Fitting a two-helix minibinder to a Thermotogae CARD protein

The surface this binder covers is a broad, mostly helical face of a CARD domain-containing protein from Thermotogae. Leucine, isoleucine and valine side chains are spread across it, with acidic and basic residues among them. The 69-residue minibinder lays two helices, joined by a short loop, along this face. All structures here are modeled, and every effect on binding is a prediction drawn from them, not a measurement.

Target sequence, possibly one domain of the protein: MPGKVERLESIRRTLAILLDDVQWKLDDVVLTIGDLIDEEKKLSLDALKNLGMLKRERREMLSIYLKAVEDRNEIVKRMVEDLWDVPENNLKEALEKLNELLKEEREPPGPA

Starting binder: NIIKKVKEAFDEKIDTLEDGIEMLEAILDEDGDDDEFLEDIIKRVKKILEKLKAAKEEKLEEIDEILNQ

Each trial makes one or more replacements in the binder and compares the result with the reference, the best design up to that point. The starting binder is the first reference.

1. What does T16I do in the first helix, where the binder's Thr16 rests against the target's Arg72? Predicted affinity is about the same, so the replacement is not kept. Isoleucine lies against the same arginine and finds no new partner, suggesting that the extra hydrophobic bulk adds little here.

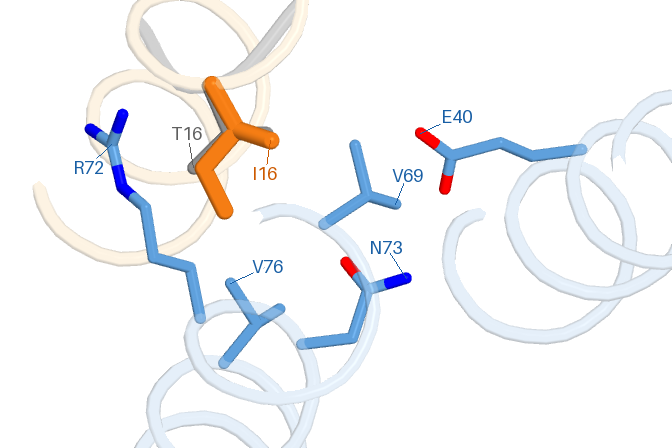
T16I near the target's Val69, Arg72 and Val76, with the old side chain in gray, the new one in orange and target residues in blue. In every panel, a dashed line is a polar contact in that particular model; the text follows the consensus of the predictions, so the two can differ.

2. How does E12D+L38I+R44K+V45L fare? The binder's Glu12 touches the target's Val76 and Met79, and its Leu38 touches Arg58 and Leu62. Its Arg44 and Val45 both meet the target's Leu43, with Arg44 also forming a salt bridge to Asp46. The variant is expected to be a much weaker binder and is dropped. It has no reliable modeled position on the target. Each replacement preserves charge or hydrophobicity, so reach and shape may matter, but none can be blamed individually.

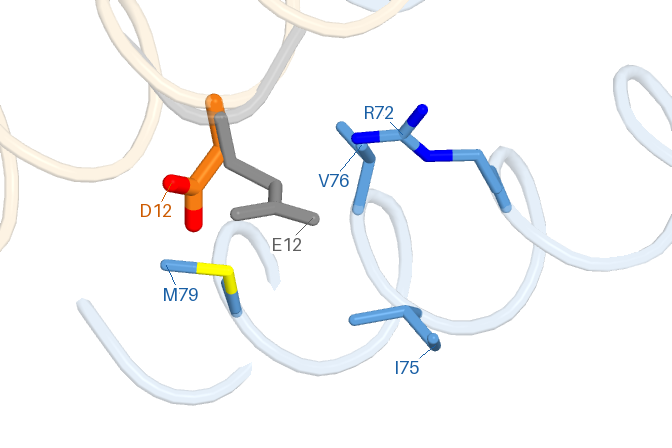
Overlay of E12D with the target's Arg72, Ile75, Val76 and Met79.

3. What about I41F, in the second helix, where the binder's Ile41 contacts only the target's Leu43? This replacement is predicted to strengthen binding, and the variant becomes the reference. The ring keeps the contact with Leu43 and also reaches the target's Ala47, Leu62 and Tyr65. It probably fills a hydrophobic hollow that isoleucine leaves partly empty. Nearby contacts rearrange: the binder's Met23 and Leu24 now meet the target's Met61, while its Val45 leaves Leu43.

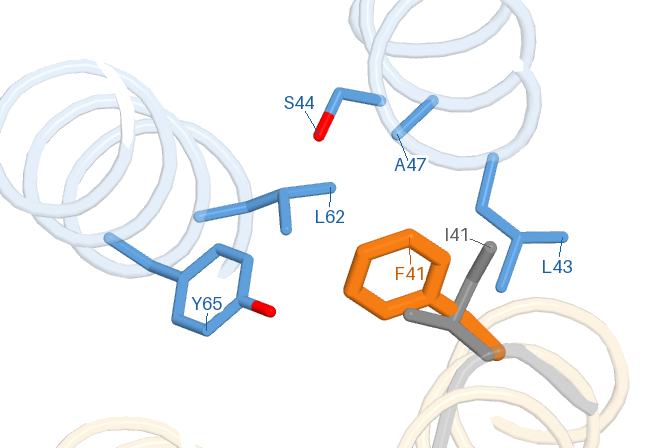
I41F among the target's Leu43, Ala47, Leu62 and Tyr65.

4. Does L28E matter, given that the binder's Leu28 makes a backbone hydrogen bond with the target's Arg58? Predicted affinity hardly moves, and the reference stands. The glutamate only grazes Arg58 and forms no salt bridge. Placing an acid near an arginine seems to be of little use unless the two actually pair.

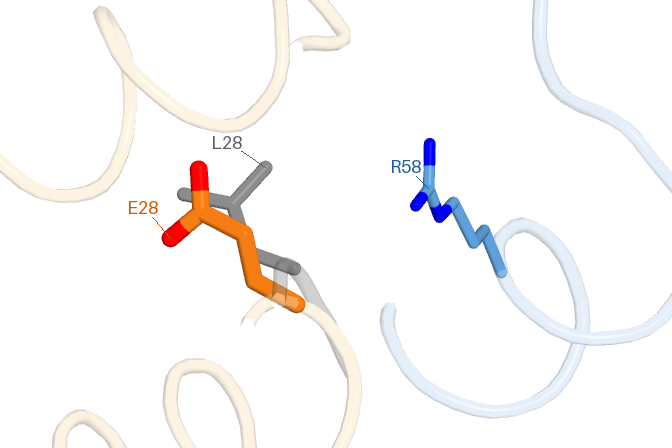
L28E and the target's Arg58.

5. What happens with F37V, where the binder's Phe37 lies against the target's Ala47 and Asn50? Predicted affinity is lower, so phenylalanine stays. Valine touches the target's Met53 and Leu54 instead, and the backbone hydrogen bond between binder Leu28 and target Arg58 disappears. The small, branched side chain probably cannot cover the surface that the ring does.

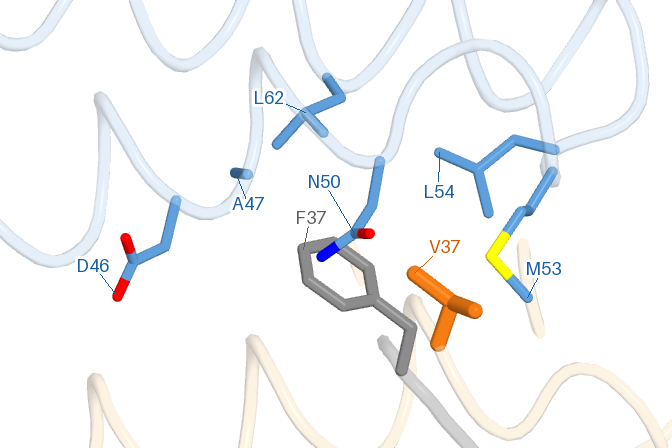
F37V with the target's Ala47, Asn50, Met53 and Leu54.

6. How does E8D+D15S+T16I+D33E compare? The binder's Glu8 and Asp15 only brush the target's Met79 and Arg72, respectively. Its Thr16 touches Val69 and Arg72, hydrogen bonding to the latter, while its loop residue Asp33 has no steady partner in this reference. The variant is expected to be a stronger binder, and all four replacements enter the reference. Glu33 forms a salt bridge with the target's Lys55 and a backbone hydrogen bond with Arg58, perhaps helped by its longer reach. Ser15 hydrogen bonds to Arg72, Ile16 retains the packing of the threonine, and Asp8 stays peripheral. The binder's Glu12 loses a salt bridge to Arg72. The new polar contacts could explain the gain, but no single replacement can take the credit.

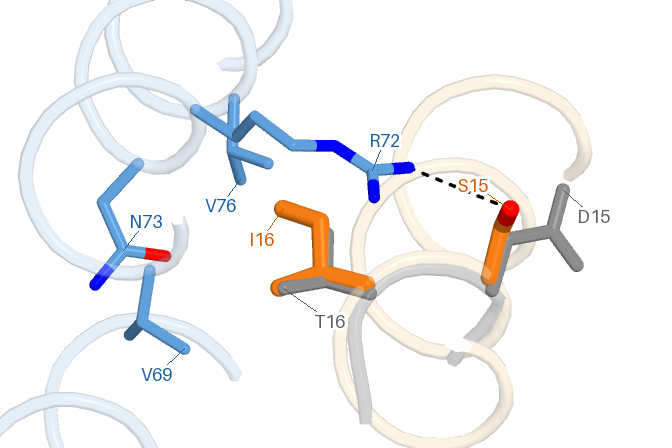
T16I and D15S beside the target's Val69, Arg72, Asn73 and Val76.

7. What is the effect of D31N+E33D+R44K+I48V? The binder's Asp31, Glu33 and Arg44 form salt bridges with the target's Arg58, Lys55 and Asp46, respectively, and its Ile48 sits against Glu39, Glu40 and Leu43. The set is predicted to weaken binding greatly and is discarded. No convincing complex emerges. Removing one charge and shortening three side chains may loosen several contacts together, though their separate costs are unknown.

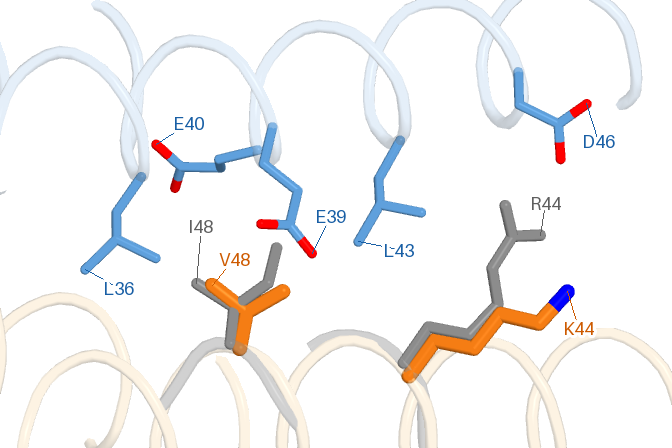
Overlay of I48V and R44K with the target's Glu39, Glu40, Leu43 and Asp46.

8. What does A9I do, where the binder's Ala9 makes only faint contact with the target's Ile33, Val76, Met79 and Val80? Predicted affinity is essentially unchanged, and alanine stays. Isoleucine nestles against the target's Ile33, Met79, Val80 and Leu83, and the binder's Glu12 regains its salt bridge with Arg72. There is apparently room for a larger side chain, but the contacts do not explain why it brings no gain.

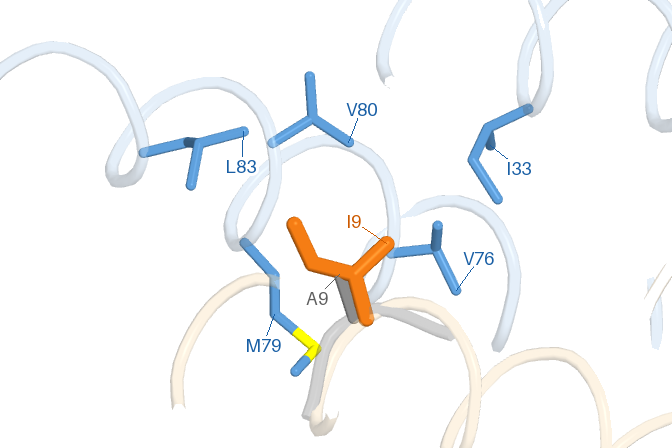
A9I among the target's Ile33, Met79, Val80 and Leu83.

9. How does the design respond to R44D, where the binder's Arg44 lies on the target's Leu43 and pairs with Asp46? Predicted affinity is far lower, so the arginine is retained. The modeled binder has no dependable placement. Aspartate would put a negative charge near the target's Asp46 and offer much less side chain to Leu43. Both reach and charge may count, since the multiple replacements containing R44K also fare poorly, although they do not isolate lysine's effect.

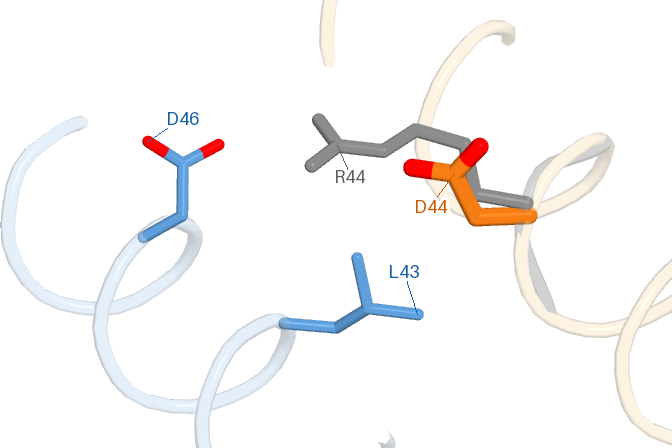
Overlay of R44D with the target's Leu43 and Asp46.

10. What comes of K13L+R44K+I48S+K51V? The binder's Lys13 touches the target's Ile37 and Val76, pairs with Glu40 and hydrogen bonds to Asn73. Its Lys51 rests on Leu36 and pairs with Glu39, while Arg44 and Ile48 make the contacts described above. This variant is expected to be a far weaker binder and is set aside. Its position on the target is uncertain. Losing two positive partners for the target's acidic stretch is a plausible cause, but the other two replacements may contribute.

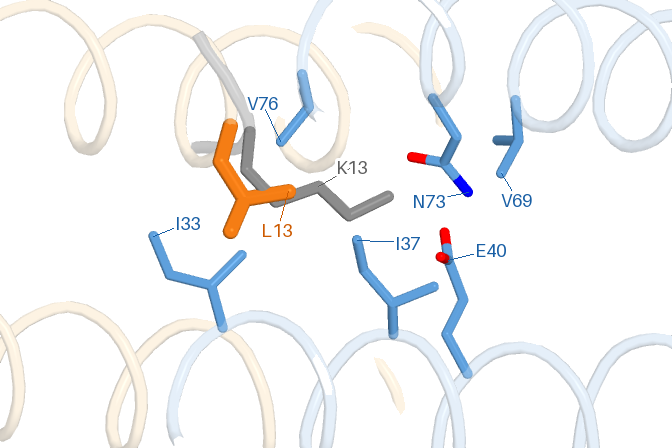
Overlay of K13L with the target's Ile37, Glu40, Asn73 and Val76.

11. Does L67M make a difference near the binder's C-terminus, where Leu67 just skims the target's Val22? Predicted affinity stays level, and the reference is unchanged. Methionine is equally marginal, though the binder's Asp31 adds some packing with the target's Arg58. Position 67 probably lies too far toward the edge for this exchange to matter.

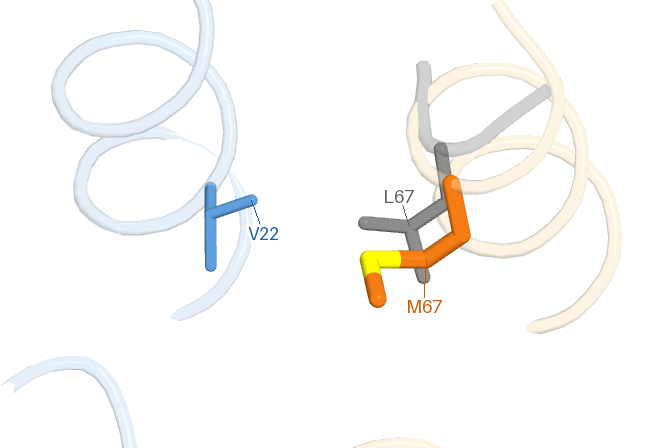
L67M and the target's Val22.

12. What about E62Q, where the binder's Glu62 forms a salt bridge with the target's Lys25 but also sits close to the like-charged Asp28? The variant is expected to bind about as well as the reference and is not adopted. Glutamine stays against Lys25 and hydrogen bonds to it. Giving up an attraction and a repulsion together may roughly cancel out.

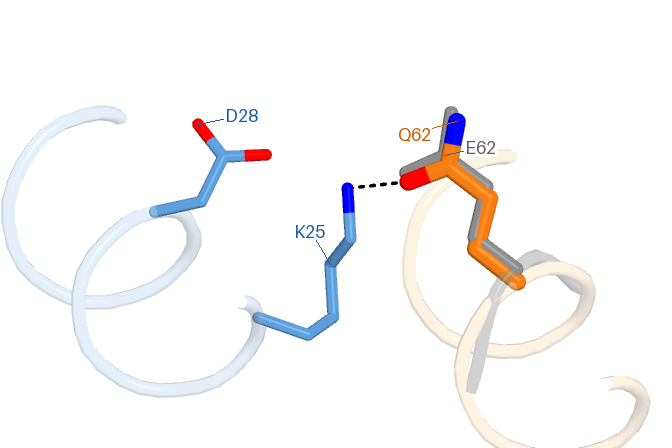
E62Q near the target's Lys25 and Asp28.

13. How does E12D+E33L+L52H+I63F turn out? The binder's Glu12 lies against the target's Ile75, Val76 and Met79, and its Glu33 engages Lys55 and Arg58. Its Leu52 and Ile63 touch the target's Leu36 and Lys25, respectively. Predicted affinity is much lower, and none of these is kept. The model yields no trustworthy arrangement. Leucine cannot form the loop's salt bridge, and histidine brings polarity to a hydrophobic contact. E12D also appears in trial 2, but its own effect remains unresolved.

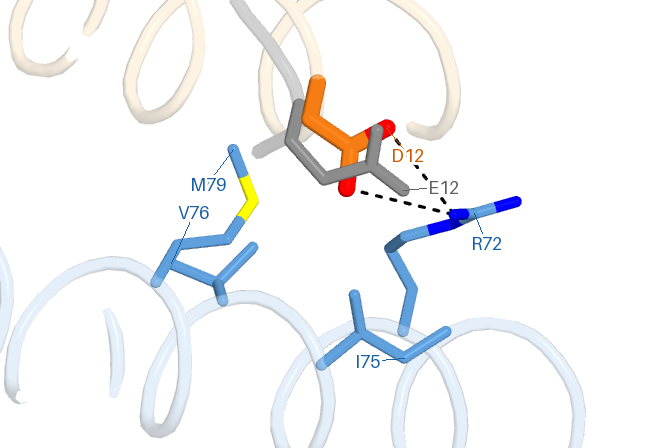
Overlay of E12D with the target's Ile75, Val76 and Met79.

14. What does I2V do at the binder's N-terminus, where Ile2 lightly touches the target's Val22 and Leu26? There is no appreciable change in predicted affinity, so isoleucine remains. Valine settles against the target's Leu26 and Val86. This end of the helix seems to accommodate either branched side chain.

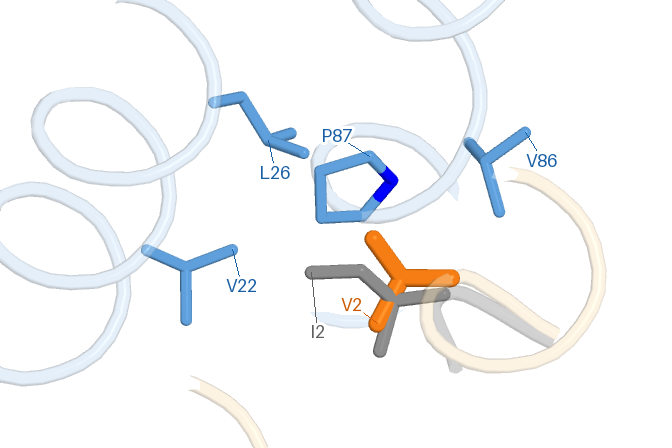
I2V with the target's Val22, Leu26 and Val86.

15. What is the result of A9G+F41Y+R44T+L52I? The binder's Ala9 has only light contacts, and its Phe41 sits among the target's Leu43, Ala47, Leu62 and Tyr65. Its Arg44 meets Leu43 and Asp46, and its Leu52 meets Leu36. The combination is predicted to weaken binding sharply and is not carried forward. The modeled binder moves to a different site, with Tyr41 against the target's Ala94, Lys97, Leu98 and Leu101, Thr44 against Lys97 and Ile52 against Pro87. A hydroxyl in the hydrophobic hollow, the missing arginine or a helix-loosening glycine could each disfavor the original fit.

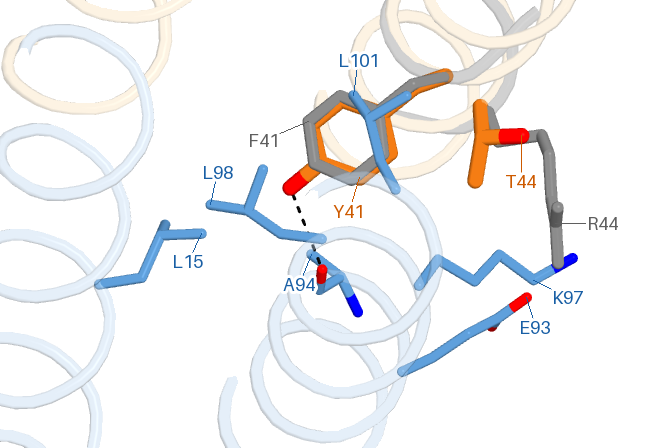
Overlay of F41Y and R44T with the target's Ala94, Lys97, Leu98 and Leu101.

16. What follows from K51I, where the binder's Lys51 touches the target's Leu36 and forms a salt bridge with Glu39? The variant is expected to be a much weaker binder, so lysine stays. Isoleucine finds no steady partner and the binder shifts. Its Met23, Leu24 and Ile27 lose contacts with the target's Ile64, Met61 and Arg58, respectively. The long, charged lysine likely helps hold the whole binder in register, which would also fit the result of the set containing K51V.

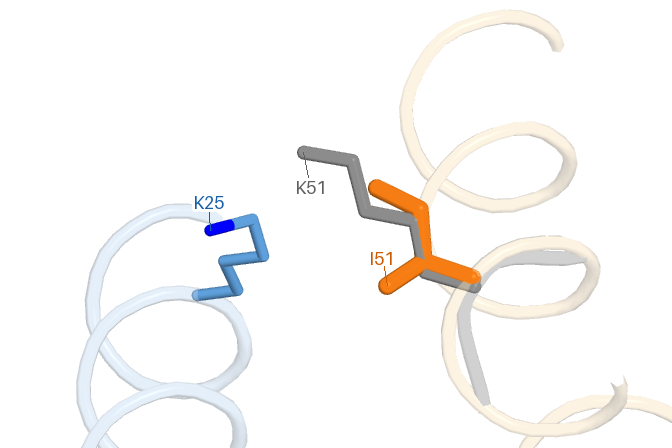
Overlay of K51I with the target's Lys25.

17. How does I27M compare, where the binder's Ile27 rests on the target's Glu57, Arg58 and Met61? Predicted affinity is similar, and the reference holds. Methionine keeps the contacts with Arg58 and Met61 but not Glu57, while the binder's Lys59 gains packing against the target's Asp28. A flexible hydrophobic side chain seems to cover this patch about as well as a branched one.

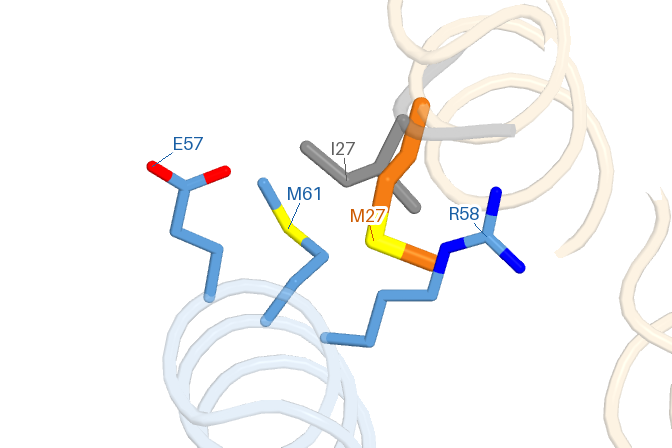
I27M beside the target's Glu57, Arg58 and Met61.

18. What does L24R+I27P+D34W+I63S do? The binder's Leu24 lies against the target's Met61, Leu62 and Tyr65, next to the patch covered by its Ile27. Its Asp34 grazes the target's Arg58, and its Ile63 touches Lys25. These replacements are predicted to weaken binding severely and are left out. No bound arrangement is modeled with confidence. Arginine brings a charge into a hydrophobic cluster and proline tends to break helices, so either is a plausible cause, though neither is tested alone.

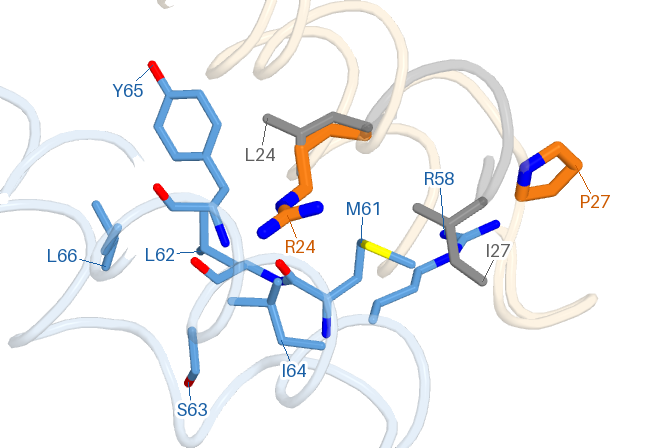
Overlay of L24R and I27P with the target's Arg58, Met61, Leu62 and Tyr65.

The best design is the reference established in trial 6, which carries E8D+D15S+T16I+D33E+I41F. It is expected to be a much stronger binder than the starting design, and its interface is modeled with confidence.

Final binder: NIIKKVKDAFDEKISILEDGIEMLEAILDEDGEDDEFLEDFIKRVKKILEKLKAAKEEKLEEIDEILNQ

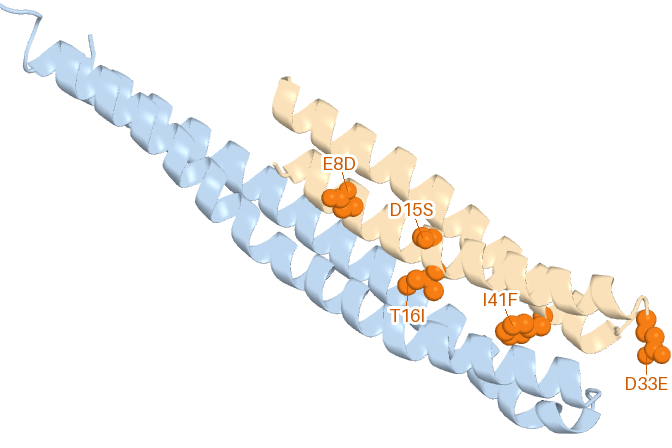
The final complex, with the target in pale blue, the binder in pale orange and the side chains that differ from the start as orange spheres.

On this target, the predictions favor hydrophobic packing supported by well-placed charges. Single replacements give the clearest evidence at four binder positions. Phenylalanine at 41 reaches the target's Leu43, Ala47, Leu62 and Tyr65, and phenylalanine at 37 covers Ala47 and Asn50. Long, positive side chains suit the target's acids, with binder Arg44 facing Asp46 and binder Lys51 facing Glu39.

Other preferences rest on modeled contacts and combined replacements, so they are less certain. The binder's Lys13 pairs with the target's Glu40. Its Asp31, Glu33 and Asp35 offer acids to the target's Lys55 and Arg58, while its Ser15 and Asp19 engage Arg72. Hydrophobic side chains at binder positions 23, 24 and 27 cover the region around the target's Met61 and Tyr65, and those at 48 and 52 meet Leu43 and Leu36. Binder positions 2, 9, 16, 27, 28, 62 and 67 each tolerate the single replacement tried, with no predicted gain.

Above all, the predictions argue against shrinking the binder's aromatic side chains at 37 and 41, reversing the charge at 44 or making 51 hydrophobic. More tentatively, they discourage charge or proline in the first helix's hydrophobic patch, and shortening several contacting side chains at once, however conservative each replacement looks.